The binder covered a surface of the Peptidase family U32 C-terminal domain-containing protein made of strands and their flanking loops. The site combined a methionine-rich patch, several charged side chains and exposed backbone available for strand pairing.

Target sequence: MVEEDYDPETGCAVVMQRNKFVVGEEIEVMPAVGEAWKMTVEKMWNEDGAPLESAPHPQQILKVKFPKAVKKYDMLRKAVK

Starting minibinder, 66 residues: DEKERIRRKIERLLKELEKYGVSDDIYFFFKRIDKTNNIEAYRKLYFLLKKVLKDAKKGKKYEIIA

Backbone model:
């Protein structure tokens, strides 16, 4: 879930992780208002500012680069096949 | 109280979502939002959960990752 609104200067927002996702993976943003939309994870960092290739499972605070604005409480999901 | 009314609707949605196996991640976020005691946070979560339930009823399978 997005914990802090998107910063247009950096192109990033802070998220609270629940389950693993990785750089290069296709995910969906599910906003409270409007349709879910797809993106590819380009960059992310841990809360200390170190770059990550993987957001492993546990509940950590991440900074994620987004291609467009997201809002607090928006959720991230991925399709299961 | 409007917050209490919305909160009860969220609790009903959480129970319904248990039938589709999506409750644990959503319950985690509900507990975090519940600590805020913020009506707008409850409203946003309510709309999000309605979307999750709609997709689950269509047989669409998603993993909540954040």
């Amino acid at each position: 879930m997005v914990e802090e609104d998107y910063d247009p200067e950096t192109g990033c927002a802070v998220v609270m992780q629940r389950n693993k996702f990785v750089v290069g993976e296709e995910i969906e943003v599910m906003p409270a208002v409007g349709e879910a939309w797809k993106m590819t994870v380009e960059k992310m960092w841990n809360e200390d500012g170190a770059p990550l290739e993987s957001a492993p499972h546990p509940q950590q605070i991440l900074k994620v680069k987004f291609p467009k604005a997201v809002k607090k409480y928006d959720m991230l999901r991925k399709a299961v096949k | 109280d409007e917050k209490e009314r919305i909160r009860r609707k969220i609790e009903r949605l959480l129970k319904e979502l248990e039938k589709y196996g999506v409750s644990d991640d959503i319950y985690f976020f509900f507990k975090r939002i519940d600590k805020t005691n913020n009506i707008e946070a409850y409203r946003k979560l309510y709309f999000l959960l309605k979307k999750v339930l709609k997709d689950a009823k269509k047989g669409k399978k998603y993993e909540i990752i954040a």

The binder's second helix lay against target M1, M16 and R18, and its third against target M30, A32 and Y73, with both reaching target M75. Its C-terminal strand made backbone hydrogen bonds with target L76 and K78, among others. Every structure and binding outcome described here was predicted by computation, not measured.

## Variant 1: two helices and the strand

With R32->K, T36->E, V52->I and I65->V, the binder was predicted to bind more readily than the start. Binder E36 gained a hydrogen bond to target Y73, which threonine had only grazed. Binder K32 kept the salt bridge to target E3, and I52 stayed against target M30. The smaller V65 gave up target I27 and R77 but retained its backbone bonds. The new hydrogen bond may have helped, although no edit was tested alone. All four were carried forward as the running best.

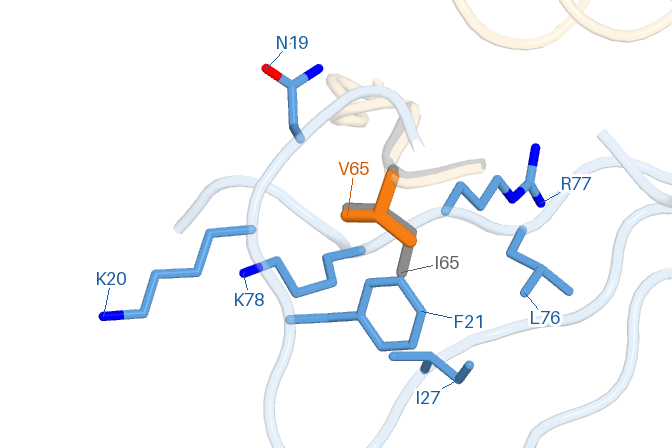
I65->V near target N19, F21, L76 and K78, with the old side chain gray, the new one orange and target residues blue. These views use one predicted model apiece and draw its polar contacts as dashes; the text goes by what most predictions agree on, which may be fewer bonds.

## Variant 2: second helix, loop and strand

Here D25->E, I33->L, K61->D and Y62->F lowered predicted binding. Binder E25 lost the salt bridge to target R18, perhaps because its longer side chain misplaced the carboxylate, and F62 no longer touched target K78. Binder L33 and D61 kept their predecessors' contacts.

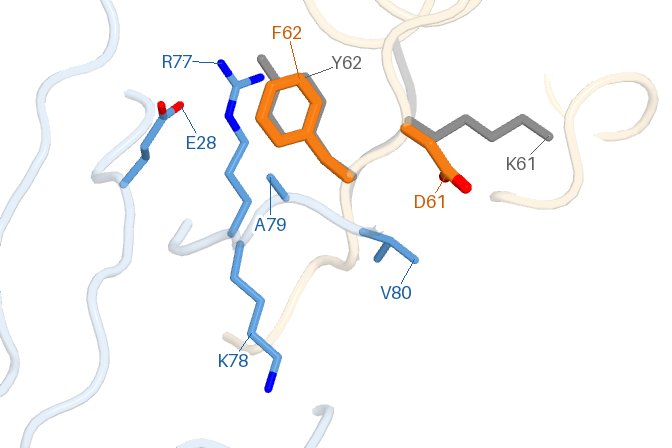
Y62->F and K61->D beside target R77, K78, A79 and V80.

## Variant 3: positions 25, 44, 62 and 66

In silico, the affinity of the D25->Y, K44->G, Y62->R and A66->I variant declined sharply relative to the running best. The binder could not be placed reliably, so its new contacts were unknown. Plausible causes included removing the acid paired with target R18, loosening a helix with glycine, putting arginine beside target R77, and crowding target V15 and L76.

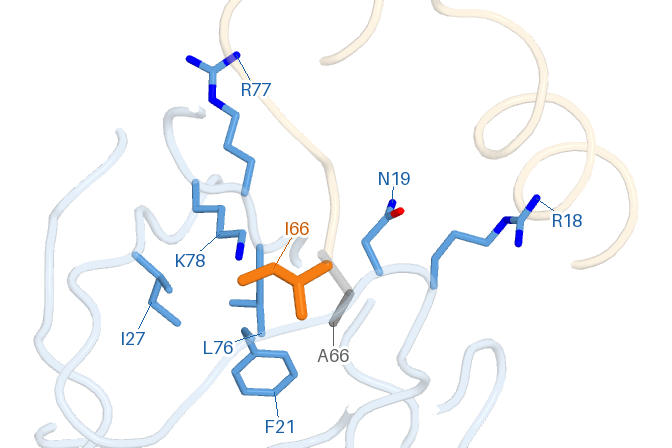
A66->I with target N19, F21, I27 and L76.

## Variant 4: positions 18, 44, 47 and 63

With E18->S, K44->A, F47->P and E63->K, engagement with the target likely remained steady. Binder position 18 had no lasting target contact. Binder A44 kept target Y73 but lost A32, which the new proline still touched. Binder K63 lost the salt bridge to target K78 while keeping the backbone bond, suggesting that the charge pair was dispensable. The running best stayed unchanged.

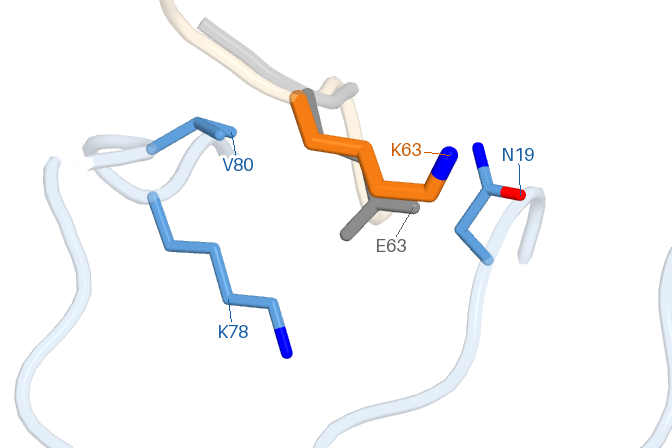
E63->K beside target N19, K78 and V80.

## Variant 5: neighbors on the strand

What was modeled in this case was Y62->L with E63->K, and it appeared to leave binding unaffected. Leucine preserved the tyrosine's packing against target R77 and A79, though not K78, while binder K63 added contact with target V80. An aromatic ring at binder position 62 therefore seemed unnecessary in this combination. The variant was not adopted.

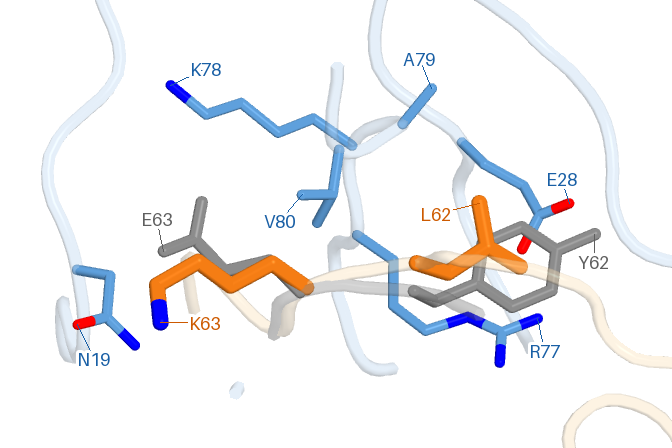
E63->K and Y62->L with target N19, R77, K78 and A79.

## Variant 6: third helix and strand

The predicted consequence of I52->L, D55->Y, Y62->M and A66->L was greatly weakened binding. Binder Y55 replaced a salt bridge to target R77 with packing, and M62 had almost no target contact. Binder L66 left target V15 for the surface around F21 and I27 that binder I65 had originally covered. With binder K61 also losing its backbone bond to target V80, the strand appeared to have been displaced.

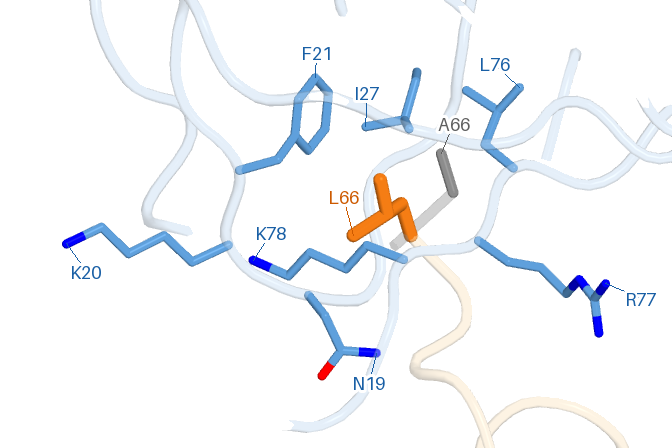
A66->L among target N19, F21, I27 and L76.

## Variant 7: three phenylalanines and an arginine

Carrying K32->R, A41->F, L45->F and E63->F, the binder was predicted to bind far less readily. Binder F41 added contact with target K72, F45 settled against target M75, and R32 still paired with target E3. However, binder K44 lost target Y73, A66 lost target V15, and F63 could not form a salt bridge. The rings may have disturbed the third helix's seating, but the contacts did not clearly explain so large a drop.

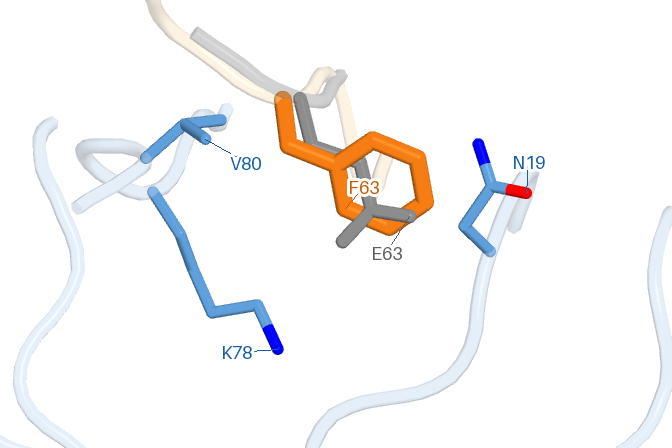
E63->F beside target N19, K78 and V80.

## Variant 8: positions 24 and 66

Here D24->Y and A66->L lowered predicted binding substantially. Binder position 24 had little target contact before or after, making the terminal leucine the likelier cause. It reached beyond target V15 and L76 to Q17 and F21, while binder E63 lost its salt bridge to target K78 and V65 its packing against target N19. Extra bulk at the tip may have strained the strand behind it.

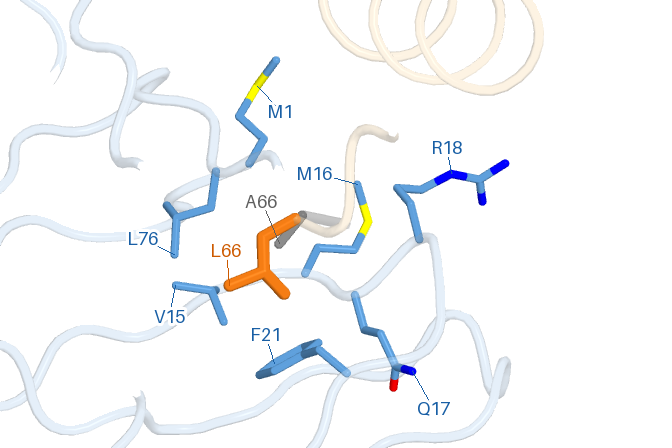
A66->L among target V15, Q17, F21 and L76.

## Variant 9: the helical face

In silico, the affinity of the F28->E, K44->M, F47->L and L48->F variant fell far below the running best. Binder E28 lost the ring's contact with target Q59, and M44 and L47 drew away from target A32. Binder F48 spread onto target P31, Y73 and D74, while binder I33 lost target M1 and Y73. Removing one ring and wedging in another plausibly unsettled both helices.

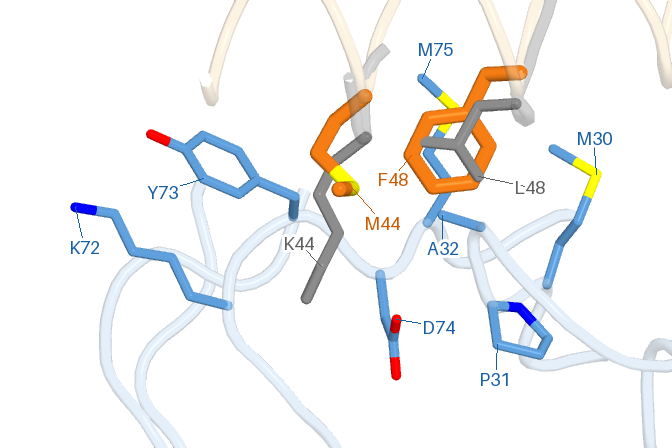
L48->F and K44->M near target M30, A32, Y73 and M75.

## Variant 10: charges on the strand

With Y62->D and E63->K, engagement with the target likely faded. This differed from variant 5 only in having aspartate instead of leucine at binder position 62, which implicated the aspartate. It formed a salt bridge to target R77 but also sat near target E28. Repulsion, or the cost of partly burying a charge, may have outweighed the new pairing.

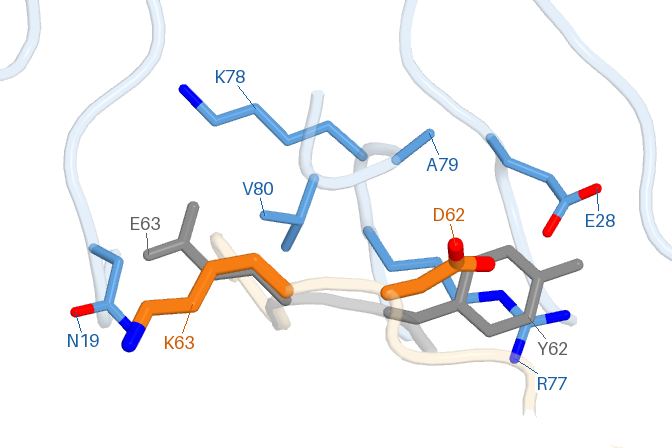
Y62->D and E63->K beside target E28, R77 and K78.

## Variant 11: positions 36, 44, 45 and 61

The model here combined E36->N, K44->I, L45->I and K61->E, which appeared to impair binding. Binder N36 lost the hydrogen bond to target Y73, and I44 lost target A32. Binder E61 kept its backbone bond to target V80 without the packing, and I45 remained marginal. Several small losses may have added up.

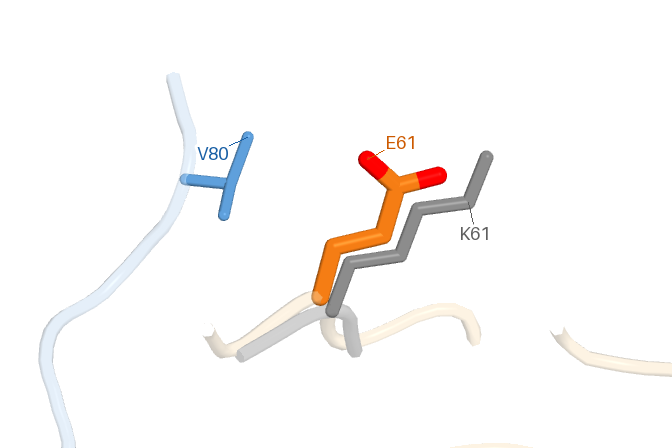
K61->E beside target V80.

## Variant 12: positions 21 and 63

The computed consequence of G21->P and E63->K was strengthened binding. Binder K63 again kept its backbone bond to target K78 without the salt bridge, and neighboring I64 gained packing against target M75. Binder P21, like the glycine, made no persistent target contact. Since E63->K had brought no gain in earlier combinations, proline may have helped by stiffening the start of the second helix, though it was not tested alone. Both edits joined the running best.

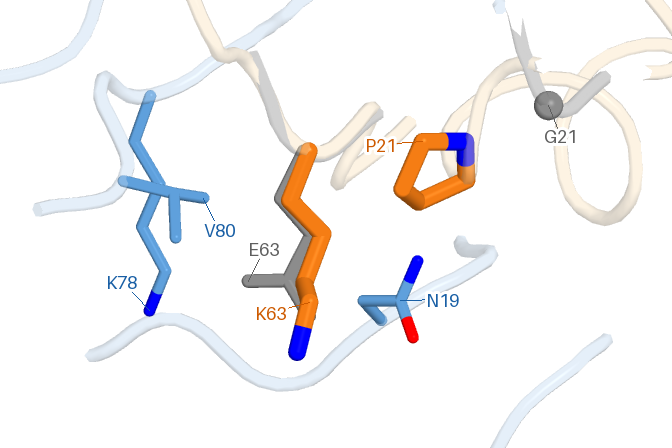
E63->K and G21->P, shown with target N19, K78 and V80.

## Variant 13: positions 29 and 66

Given F29->L and A66->F, the binder was expected to bind much less readily than the new running best. Binder L29 kept target M1 and M75 but lost R18, whose guanidinium group can interact favorably with an aromatic ring. Binder F66 reached as far as target L62 and V64, yet binder I64 and V65 lost packing against target M75 and N19, respectively. A larger terminal residue again seemed to gain contacts at its neighbors' expense.

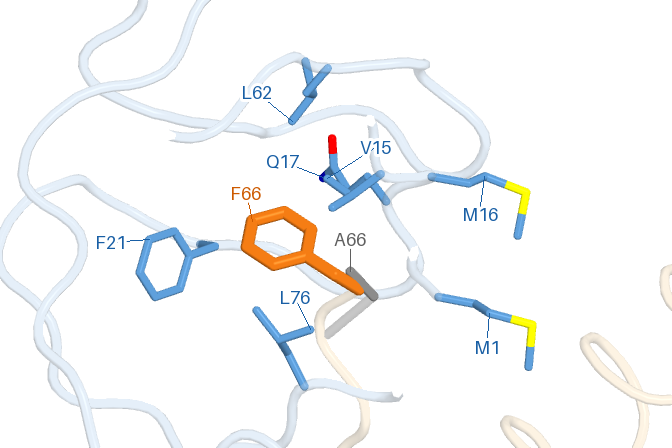
A66->F among target V15, Q17, F21, L62 and L76.

## Variant 14: positions 40 and 66

Here E40->Y and A66->M lowered modeled binding. Binder Y40 rested against target Y73, which glutamate had only brushed, and M66 added target F21 to alanine's contacts. These gains did not explain the decline, although it fitted a preference for a small terminal side chain.

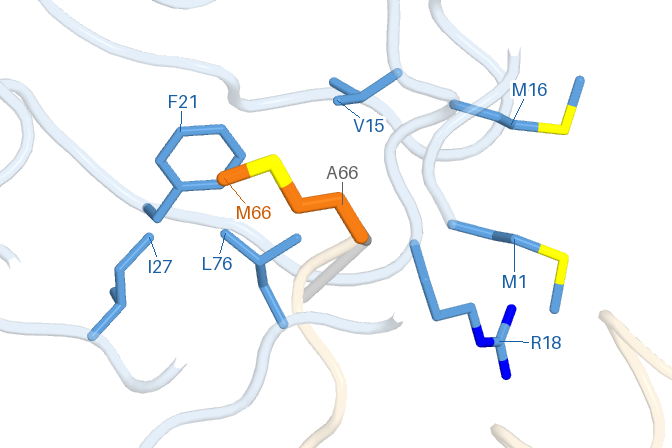
A66->M among target V15, F21 and L76.

## Variant 15: positions 48 and 66

In silico, the L48->A and A66->S variant's affinity declined relative to the running best. Binder L48 had spanned target M30, A32 and M75, a hydrophobic patch that alanine scarcely reached. Binder S66 added hydrogen bonds to the backbone of target M1 and M16. These apparently did not repay the lost packing, the cost of burying a hydroxyl, or both.

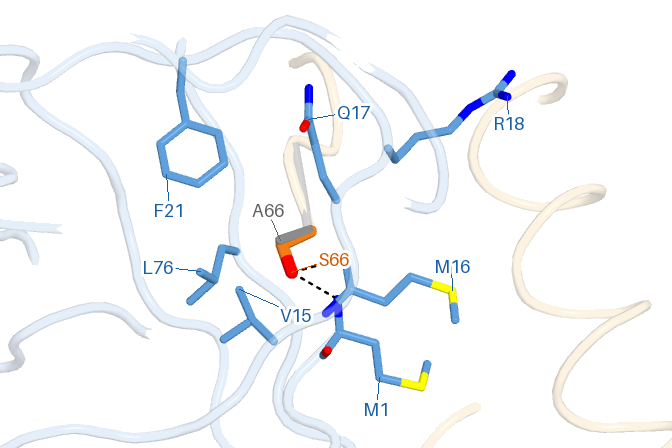
A66->S with target M1, V15, M16 and L76.

## Variant 16: positions 28 and 63

The F28->Y and K63->A variant's engagement with the target likely weakened. Binder Y28 retained target R18 and Q59 but lost M16, possibly because the hydroxyl shifted the ring. Binder A63 kept its backbone bond but lost the packing against target N19 that longer side chains had supplied. Either loss could have contributed.

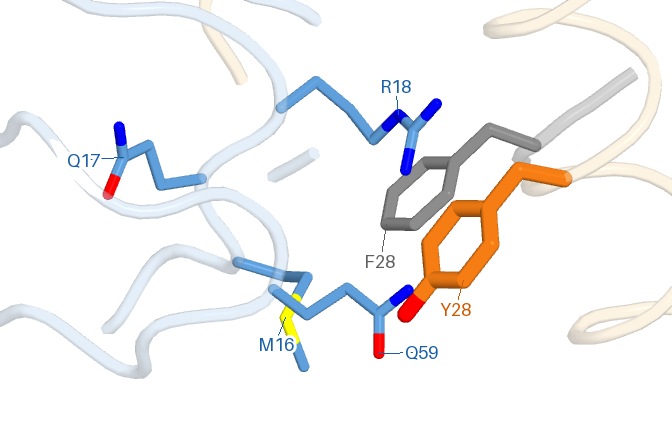
F28->Y near target M16, R18 and Q59.

## Variant 17: three amides and a tyrosine

What was modeled here was D24->N, F28->Y, E36->Q and Y62->N, and it appeared to impair binding severely. Binder Y28 lost target M16 and Q59, N62 lost target A79, and I64 lost target M75. Binder Q36 kept the hydrogen bond to target Y73, while N24 made no lasting contact. Reduced packing was the likeliest explanation.

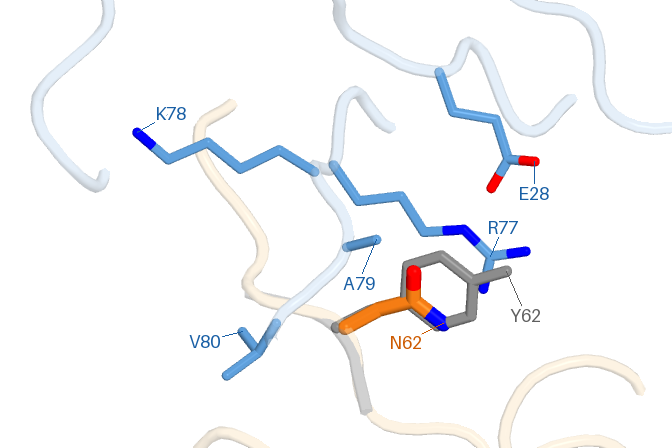
Y62->N beside target E28, R77 and A79.

## The overall best and what the target favored

Variant 12 was the best design, with a confidently modeled interface and predicted binding far better than the start. It carried G21->P, R32->K, T36->E, V52->I, E63->K and I65->V.

Final sequence: DEKERIRRKIERLLKELEKYPVSDDIYFFFKKIDKENNIEAYRKLYFLLKKILKDAKKGKKYKIVA

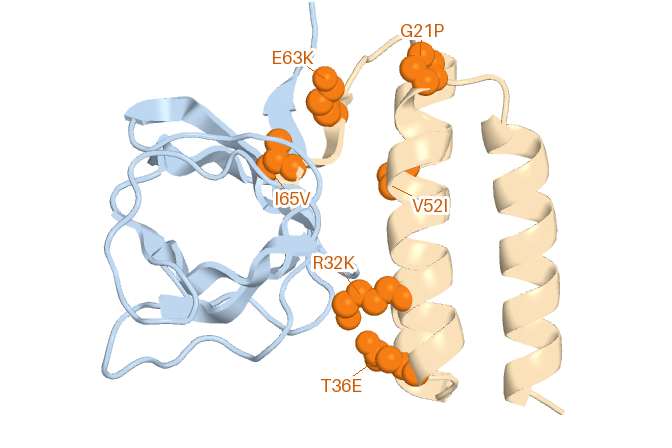
The final complex, with the target pale blue, the binder pale orange and side chains that differ from the start as orange spheres.

The predictions favored a terminal binder strand held by backbone bonds to target N19, L76 and K78. On that strand, position 62 suited tyrosine or leucine, 63 accepted glutamate or lysine, 65 suited valine, and 66 did best as alanine. Every variant replacing that alanine fared worse, though always alongside other edits.

On the helices, the favored arrangement put binder F28 and F29 against target R18 and nearby methionines, with aliphatic L48 and I52 over target M30. Around this core, binder D25, K32 and D55 paired with target R18, E3 and R77, respectively, and binder E36 hydrogen-bonded to target Y73. Proline at binder position 21 may have supported the interface indirectly.

The predictions argued against aspartate at binder position 62 and, less directly, against bulk at 66, polar replacements at 28, and much larger or smaller residues at 48. Added contacts at one position often came with losses at its neighbors, so the fit of the whole strand and both helices was the better guide.